Client: The target is the bacterial ATP synthase epsilon chain: MSHEVPSSLKLKVISPSRLVFDGEVAEVTVPGLDGYLGILPGHRPLFMALGEGELAFHRAGRERTISVRGGYAEVTQRSVLIFINPGKDENEHSDKER

The starting design is an 83-residue minibinder: QSYGVMTLQDLINWLEEILRNFRDSPEVERRVKKLLKRAKKARREVANRGGGREEAEKVFREILRELYEVIKDHLEREEAKRQ

The two are predicted to dock like this:
């Protein structure tokens, strides 16, 4: 019997307000608390918190990036499930009255 | 050392935040409340037994995957209502 190593990851990215991405990718880079972590198929299972930065992956020959301001990731050998923190609207337009 | 390990208490806090975001959606609220009860039960069981890391991780995984489906189903229903 042949043994097949996964060639892709099932990536799901969701927030309480939107389904951000659901599909297969060759790899994904996530902003961990201690720096960026590159995740390939076959990565050992882990459960991690995310910091601030850019979640990045390739889809159909194009790089996609998604801004992250905290969240959580479940990593398995065949999948990555990412939750972005709920209710986060960065207010770069916060109006401060002076 | 481990990268920011999420505890059962962290999961509970996060589920409660999600409930606040879905107060106008009774079906979502009901399903998330069930997940919250499961998380709180798991927290009590870990505290009572003094361990159960693998069991806690299993509960984490099950809850996160179900939560994904709850939110996905909700978003699809909201898209359908915007006719």
């Amino acid at each position: 019997m042949s043994h097949e190593v996964p060639s892709s990851l099932k990536l799901k990215v969701i927030s309480p307000s939107r389904l951000v991405f659901d599909g297969e990718v060759a790899e994904v880079t996530v902003p961990g608390l201690d720096g960026y972590l590159g995740i390939l198929p076959g990565h050992r299972p882990l459960f991690m918190a995310l910091g601030e930065g850019e979640l990045a992956f390739h889809r159909a020959g194009r790089e996609r990036t998604i801004s992250v301001r905290g969240g959580y990731a479940e990593v398995t050998q065949r999948s990555v499930l990412i939750f972005i923190n709920p209710g986060k609207d960065e207010n770069e337009h916060s109006d401060k009255e002076r | 050392q481990s990268y920011g390990v999420m505890t059962l208490q962290d999961l509970i806090n996060w589920l409660e935040e999600i409930l606040r975001n879905f107060r106008d959606s009774p079906e979502v609220e009901r399903r998330v409340k069930k997940l919250l009860k499961r998380a709180k039960k798991a927290r009590r069981e870990v505290a009572n037994r003094g361990g159960g890391r693998e069991e806690a991780e299993k509960v984490f995984r099950e809850i996160l995957r179900e939560l994904y489906e709850v939110i996905k189903d909700h978003l699809e229903r909201e898209e359908a209502k915007r006719q």

How does it sit?

Consultant: Its first and third helices lie against the target's strands and a loop. In helix 1, M6 touches target Y72, W14 target F83 and P86, and I18 target P16. In helix 3, L64 and L67 meet target F83, R61 and R65 form salt bridges with target E74, and Y68 nestles among target K12, I14, L19 and L81. All structures and outcomes here are computed, with nothing measured in a lab.

Client: Trial 1 is E17L+R65T+L67G. E17 has no steady contact, R65 pairs with target E74, and L67 touches target F83. What happens?

Consultant: The combination is predicted to be harmful, and no reliable pose emerges. Losing the salt bridge or putting glycine in a helix could be responsible.

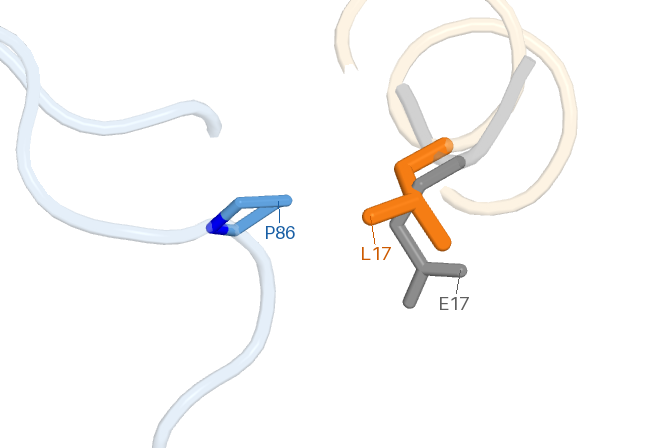
E17L overlaid on the earlier pose near target P86, with the old side chain gray, the new orange and target residues blue. Each close-up shows one of several predicted models, with close polar atoms joined by dashes; the discussion ignores those that don't recur across predictions.

Client: Trial 2 is E17V alone, at that same noncontacting position.

Consultant: This is predicted to be helpful and becomes the running best. V17 has no steady contact either, though binder W14 gains target Y72. The contacts offer no clear explanation.

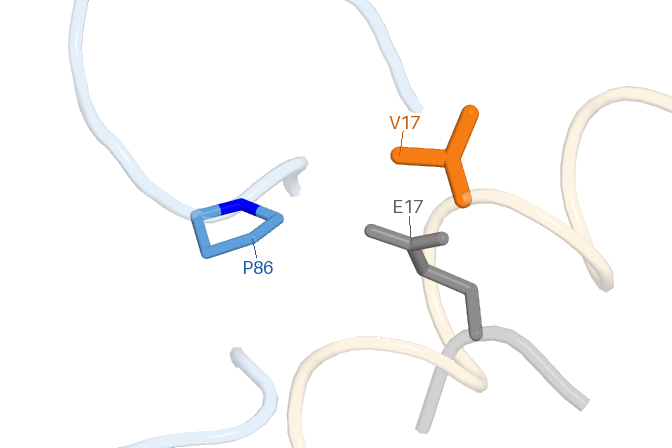
E17V near target P86.

Client: Trial 3 is D10N+W14I. D10's backbone hydrogen-bonds to target Y72, while W14 touches target Y72 and F83 and hydrogen-bonds to target N85.

Consultant: The pair is predicted to be very harmful, leaving the binder's placement uncertain. Losing tryptophan's broad ring may matter in this background, but neither mutation is isolated.

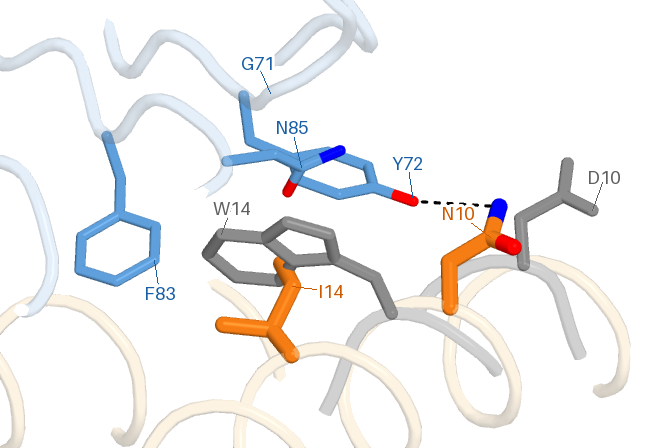
D10N+W14I with target Y72, F83 and N85.

Client: What about trial 4, F60D+L75F? F60 rests on target F47 and Y72, and L75 on target I14, S17 and R18.

Consultant: It is predicted to be very harmful, with no dependable pose. Aspartate probably suits that aromatic patch poorly, and phenylalanine at 75 may crowd its site.

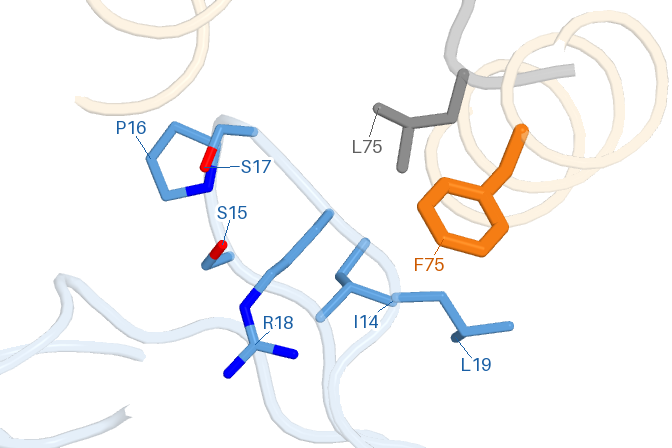
L75F with target I14, S17, R18 and L19.

Client: Trial 5 is T7L+W14I+I18V. T7 has no steady contact, W14 meets target Y72, F83 and N85, and I18 touches target P16.

Consultant: Predicted to be very helpful, these become the running best. The pose shifts: L7 lies against target F47 and Y72, binder I14 against target F83, and V17 and V18 against target P16. D10 hydrogen-bonds to target Y72, and N21 trades packing on target P16 for a hydrogen bond to its backbone. F22 loses target P16, and L67 loses target F83. Leucine covering the aromatic patch may let the smaller residues settle differently, but credit belongs to the set.

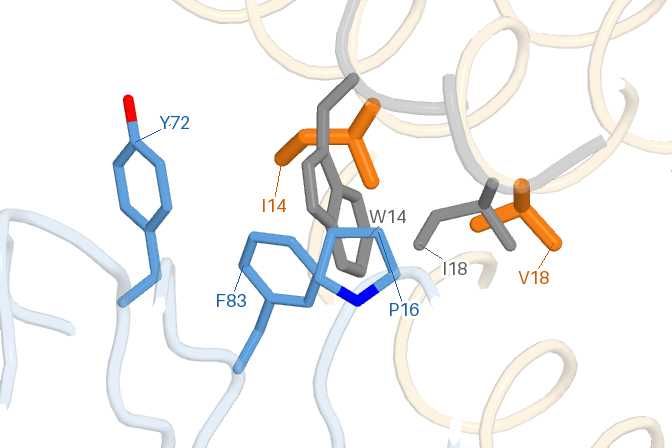
W14I+I18V with target P16, Y72 and F83, the old binder overlaid on the new pose.

Client: Trial 6 is V17E+L75A. V17 touches target P16, and L75 only grazes target L19.

Consultant: Together they are predicted to be helpful, and both carry forward. E17 keeps target P16, A75 sits against target L19, and N21 regains packing on target P16. Alanine may allow a closer fit, though its effect is not isolated.

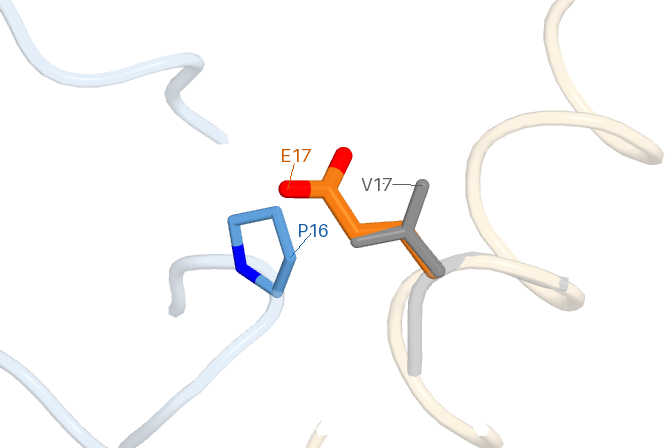
V17E beside target P16.

Client: And trial 7, E17A+R65K? E17 touches target P16, while R65 pairs with target E74 and touches target L81.

Consultant: These are predicted to be harmless, leaving the running best unchanged. A17 keeps its contact and K65 the salt bridge, which may suffice despite the loss of the target L81 contact and N21's hydrogen bond.

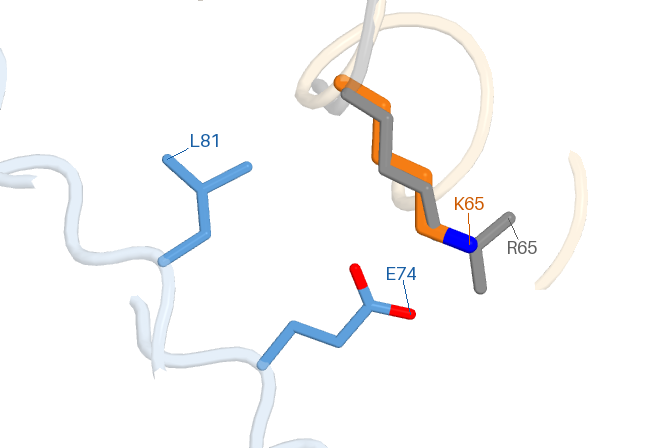
R65K with target E74 and L81.

Client: Trial 8, F60Y, alters the ring lying against target F47 and Y72.

Consultant: That is predicted to be harmful. Y60 keeps both partners, but binder I14 loses packing on target Y72, and N21 on target P16. The added hydroxyl may fit poorly and nudge helix 1.

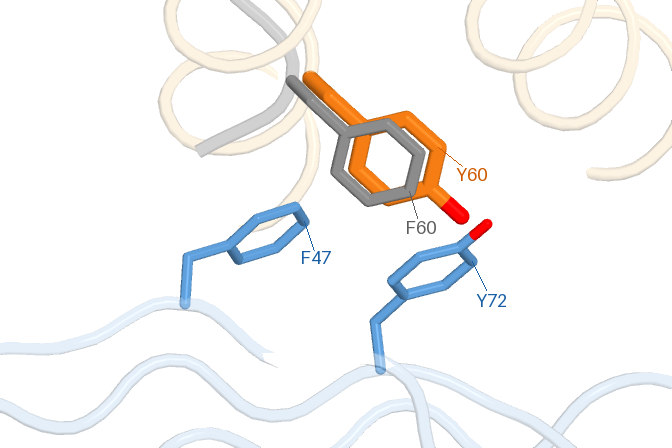
F60Y with target F47 and Y72.

Client: Trial 9 is M6Q+E16R+R61K. M6 and E16 now lack steady contacts, while R61 touches target F47 and forms a salt bridge with target E74.

Consultant: The set is predicted to be harmless, and is not kept. Q6 and R16 find no steady partner. K61 touches both target residues without the salt bridge, suggesting that this bridge is dispensable here.

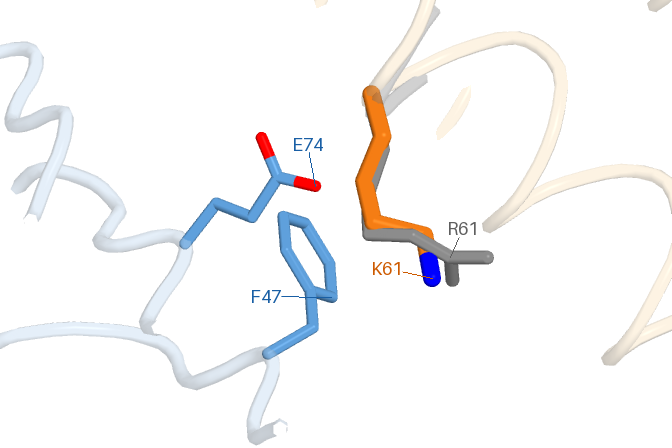
R61K with target F47 and E74.

Client: Trial 10, R65H, replaces the arginine that meets target E74 and L81.

Consultant: With no real change, it is predicted to be harmless, and R65 stays. Histidine retains target L81 but loses the salt bridge, perhaps tolerably because R61 still pairs with target E74.

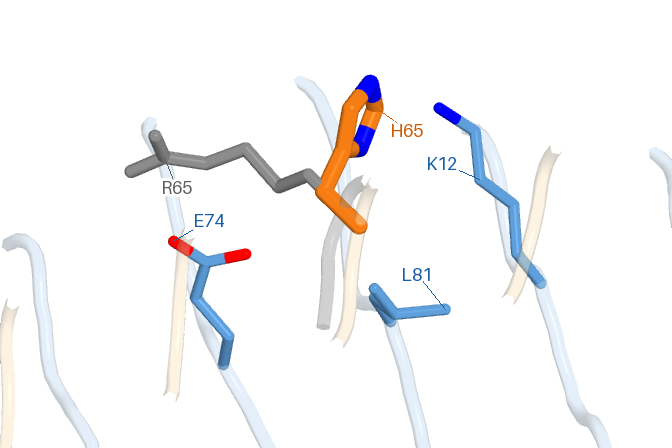
R65H with target K12, E74 and L81.

Client: Trial 11 is E17Y+N21Y+R65N. E17 touches target P16, N21 hydrogen-bonds to that proline's backbone and touches it and target S17, and R65 meets target E74 and L81.

Consultant: This trio is predicted to be harmful. Both tyrosines keep target P16 and hydrogen-bond to target N91, with Y17 reaching target P86 and Y21 target H93. N65 keeps target L81 and hydrogen-bonds to target E74. The additions may not repay the lost backbone bond and salt bridge.

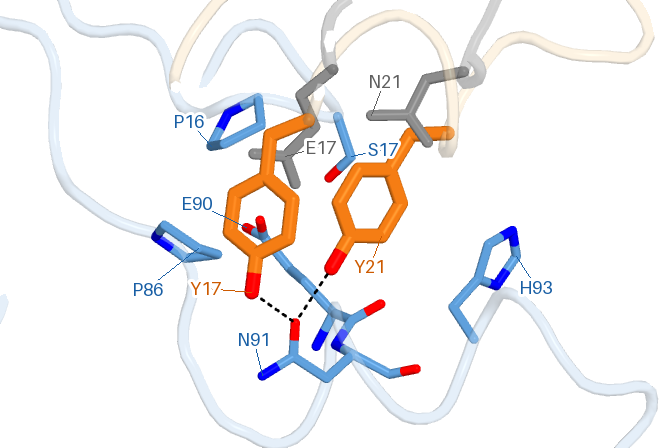
E17Y+N21Y with target P16, S17, P86, N91 and H93.

Client: How does trial 12, E57V, fare? E57 leans on target F47.

Consultant: Valine is predicted to be harmless, without displacing the running best. It touches the same ring, so that contact probably needs no charge.

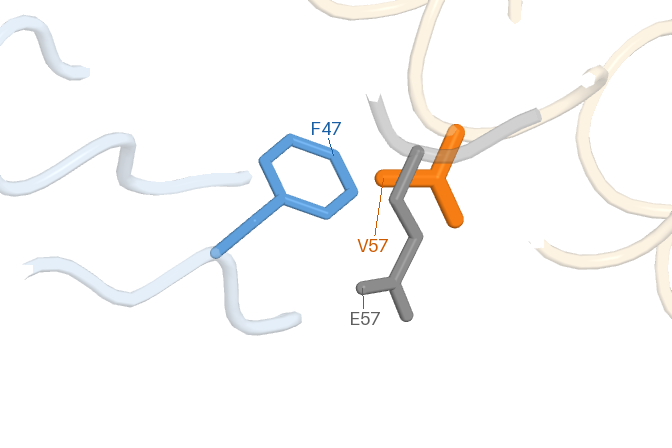
E57V beside target F47.

Client: Trial 13 is V59T, where valine has no steady target contact.

Consultant: The swap is predicted to be harmless, and V59 stays. Threonine is similar in size and also makes no steady contact, which likely explains the tolerance.

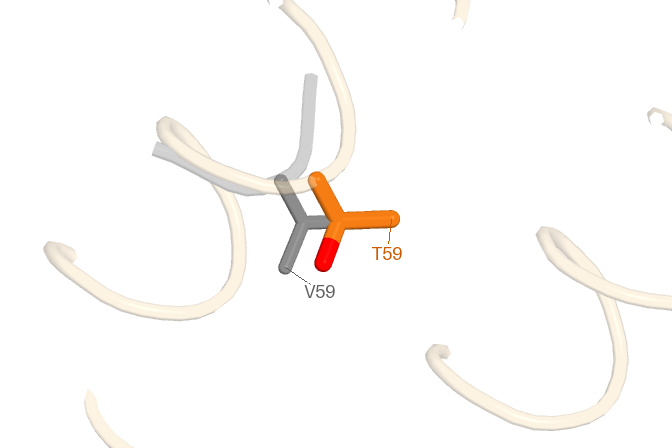
V59T, with no target residue close enough to draw.

Client: Trial 14, E17D, shortens the side chain touching target P16.

Consultant: It is predicted to be harmless, so the running best stands. D17 keeps the contact, while N21 loses its hydrogen bond, which appears inessential on its own.

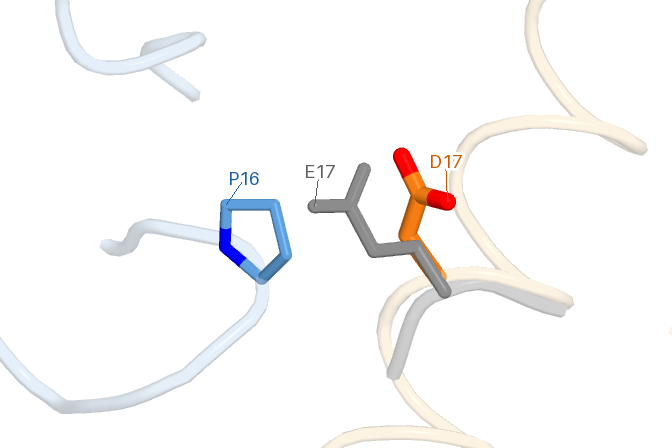
E17D beside target P16.

Client: Trial 15 is E57P+R65P+I71R. E57 touches target F47, R65 target E74 and L81, and I71 target I14, R18 and L19.

Consultant: These are predicted to be very harmful, and no trustworthy pose results. Two prolines probably disrupt helix 3, while arginine brings charge to a largely nonpolar site beside target R18. Their shares cannot be separated.

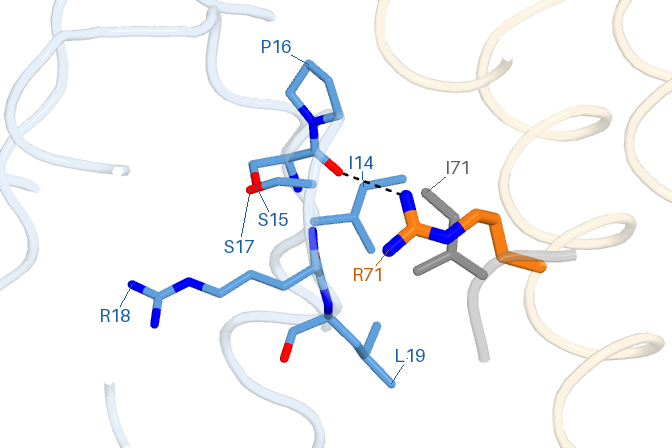
I71R with target I14, R18 and L19.

Client: Trial 16 is E17V+I71L. E17 touches target P16, and I71 target I14, R18 and L19.

Consultant: The pair is predicted to be harmless, and is not carried forward. L71 keeps only target I14, while K72 picks up target L19, perhaps compensating. Binder I14 loses packing on target Y72, and N21 on target P16.

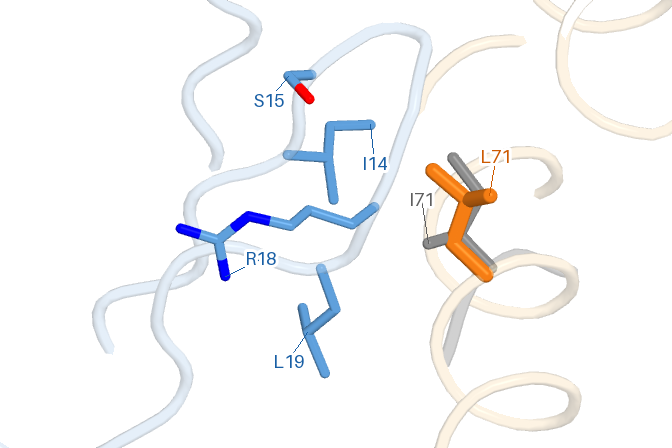
I71L with target I14, R18 and L19.

Client: Which design is best overall?

Consultant: The one from trial 6, predicted to be far better than the start. It carries T7L+W14I+I18V+L75A, with position 17 back to glutamate: QSYGVMLLQDLINILEEVLRNFRDSPEVERRVKKLLKRAKKARREVANRGGGREEAEKVFREILRELYEVIKDHAEREEAKRQ

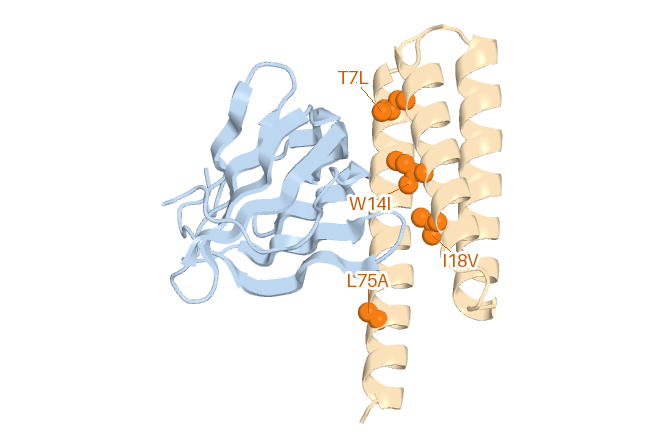
The final complex, with the target pale blue, the binder pale orange and side chains differing from the start as orange spheres.

Client: What does this target want from a binder?

Consultant: The predictions favor nonpolar coverage of its strands: L7 and F60 on target F47 and Y72, binder I14 and L64 on target F83, and L67 and isoleucine or leucine at 71 on target I14. Compact V18 and A75 fit against target P16 and L19 respectively, though both are supported only in combination with other mutations. Y68, never varied, spans the strands and hydrogen-bonds to target D22.

Around that core, D10 hydrogen-bonds to target Y72, N21 to the backbone of target P16, and R61 and R65 pair with target E74, although either salt bridge appears expendable alone. Binder positions 17, 57 and 59 tolerate modest changes.

The predictions disfavor tyrosine at 60. Judging from combined mutations, they also argue against charge at 60 or 71, bulky aromatics at 17, 21 or 75, and glycine or proline within helix 3.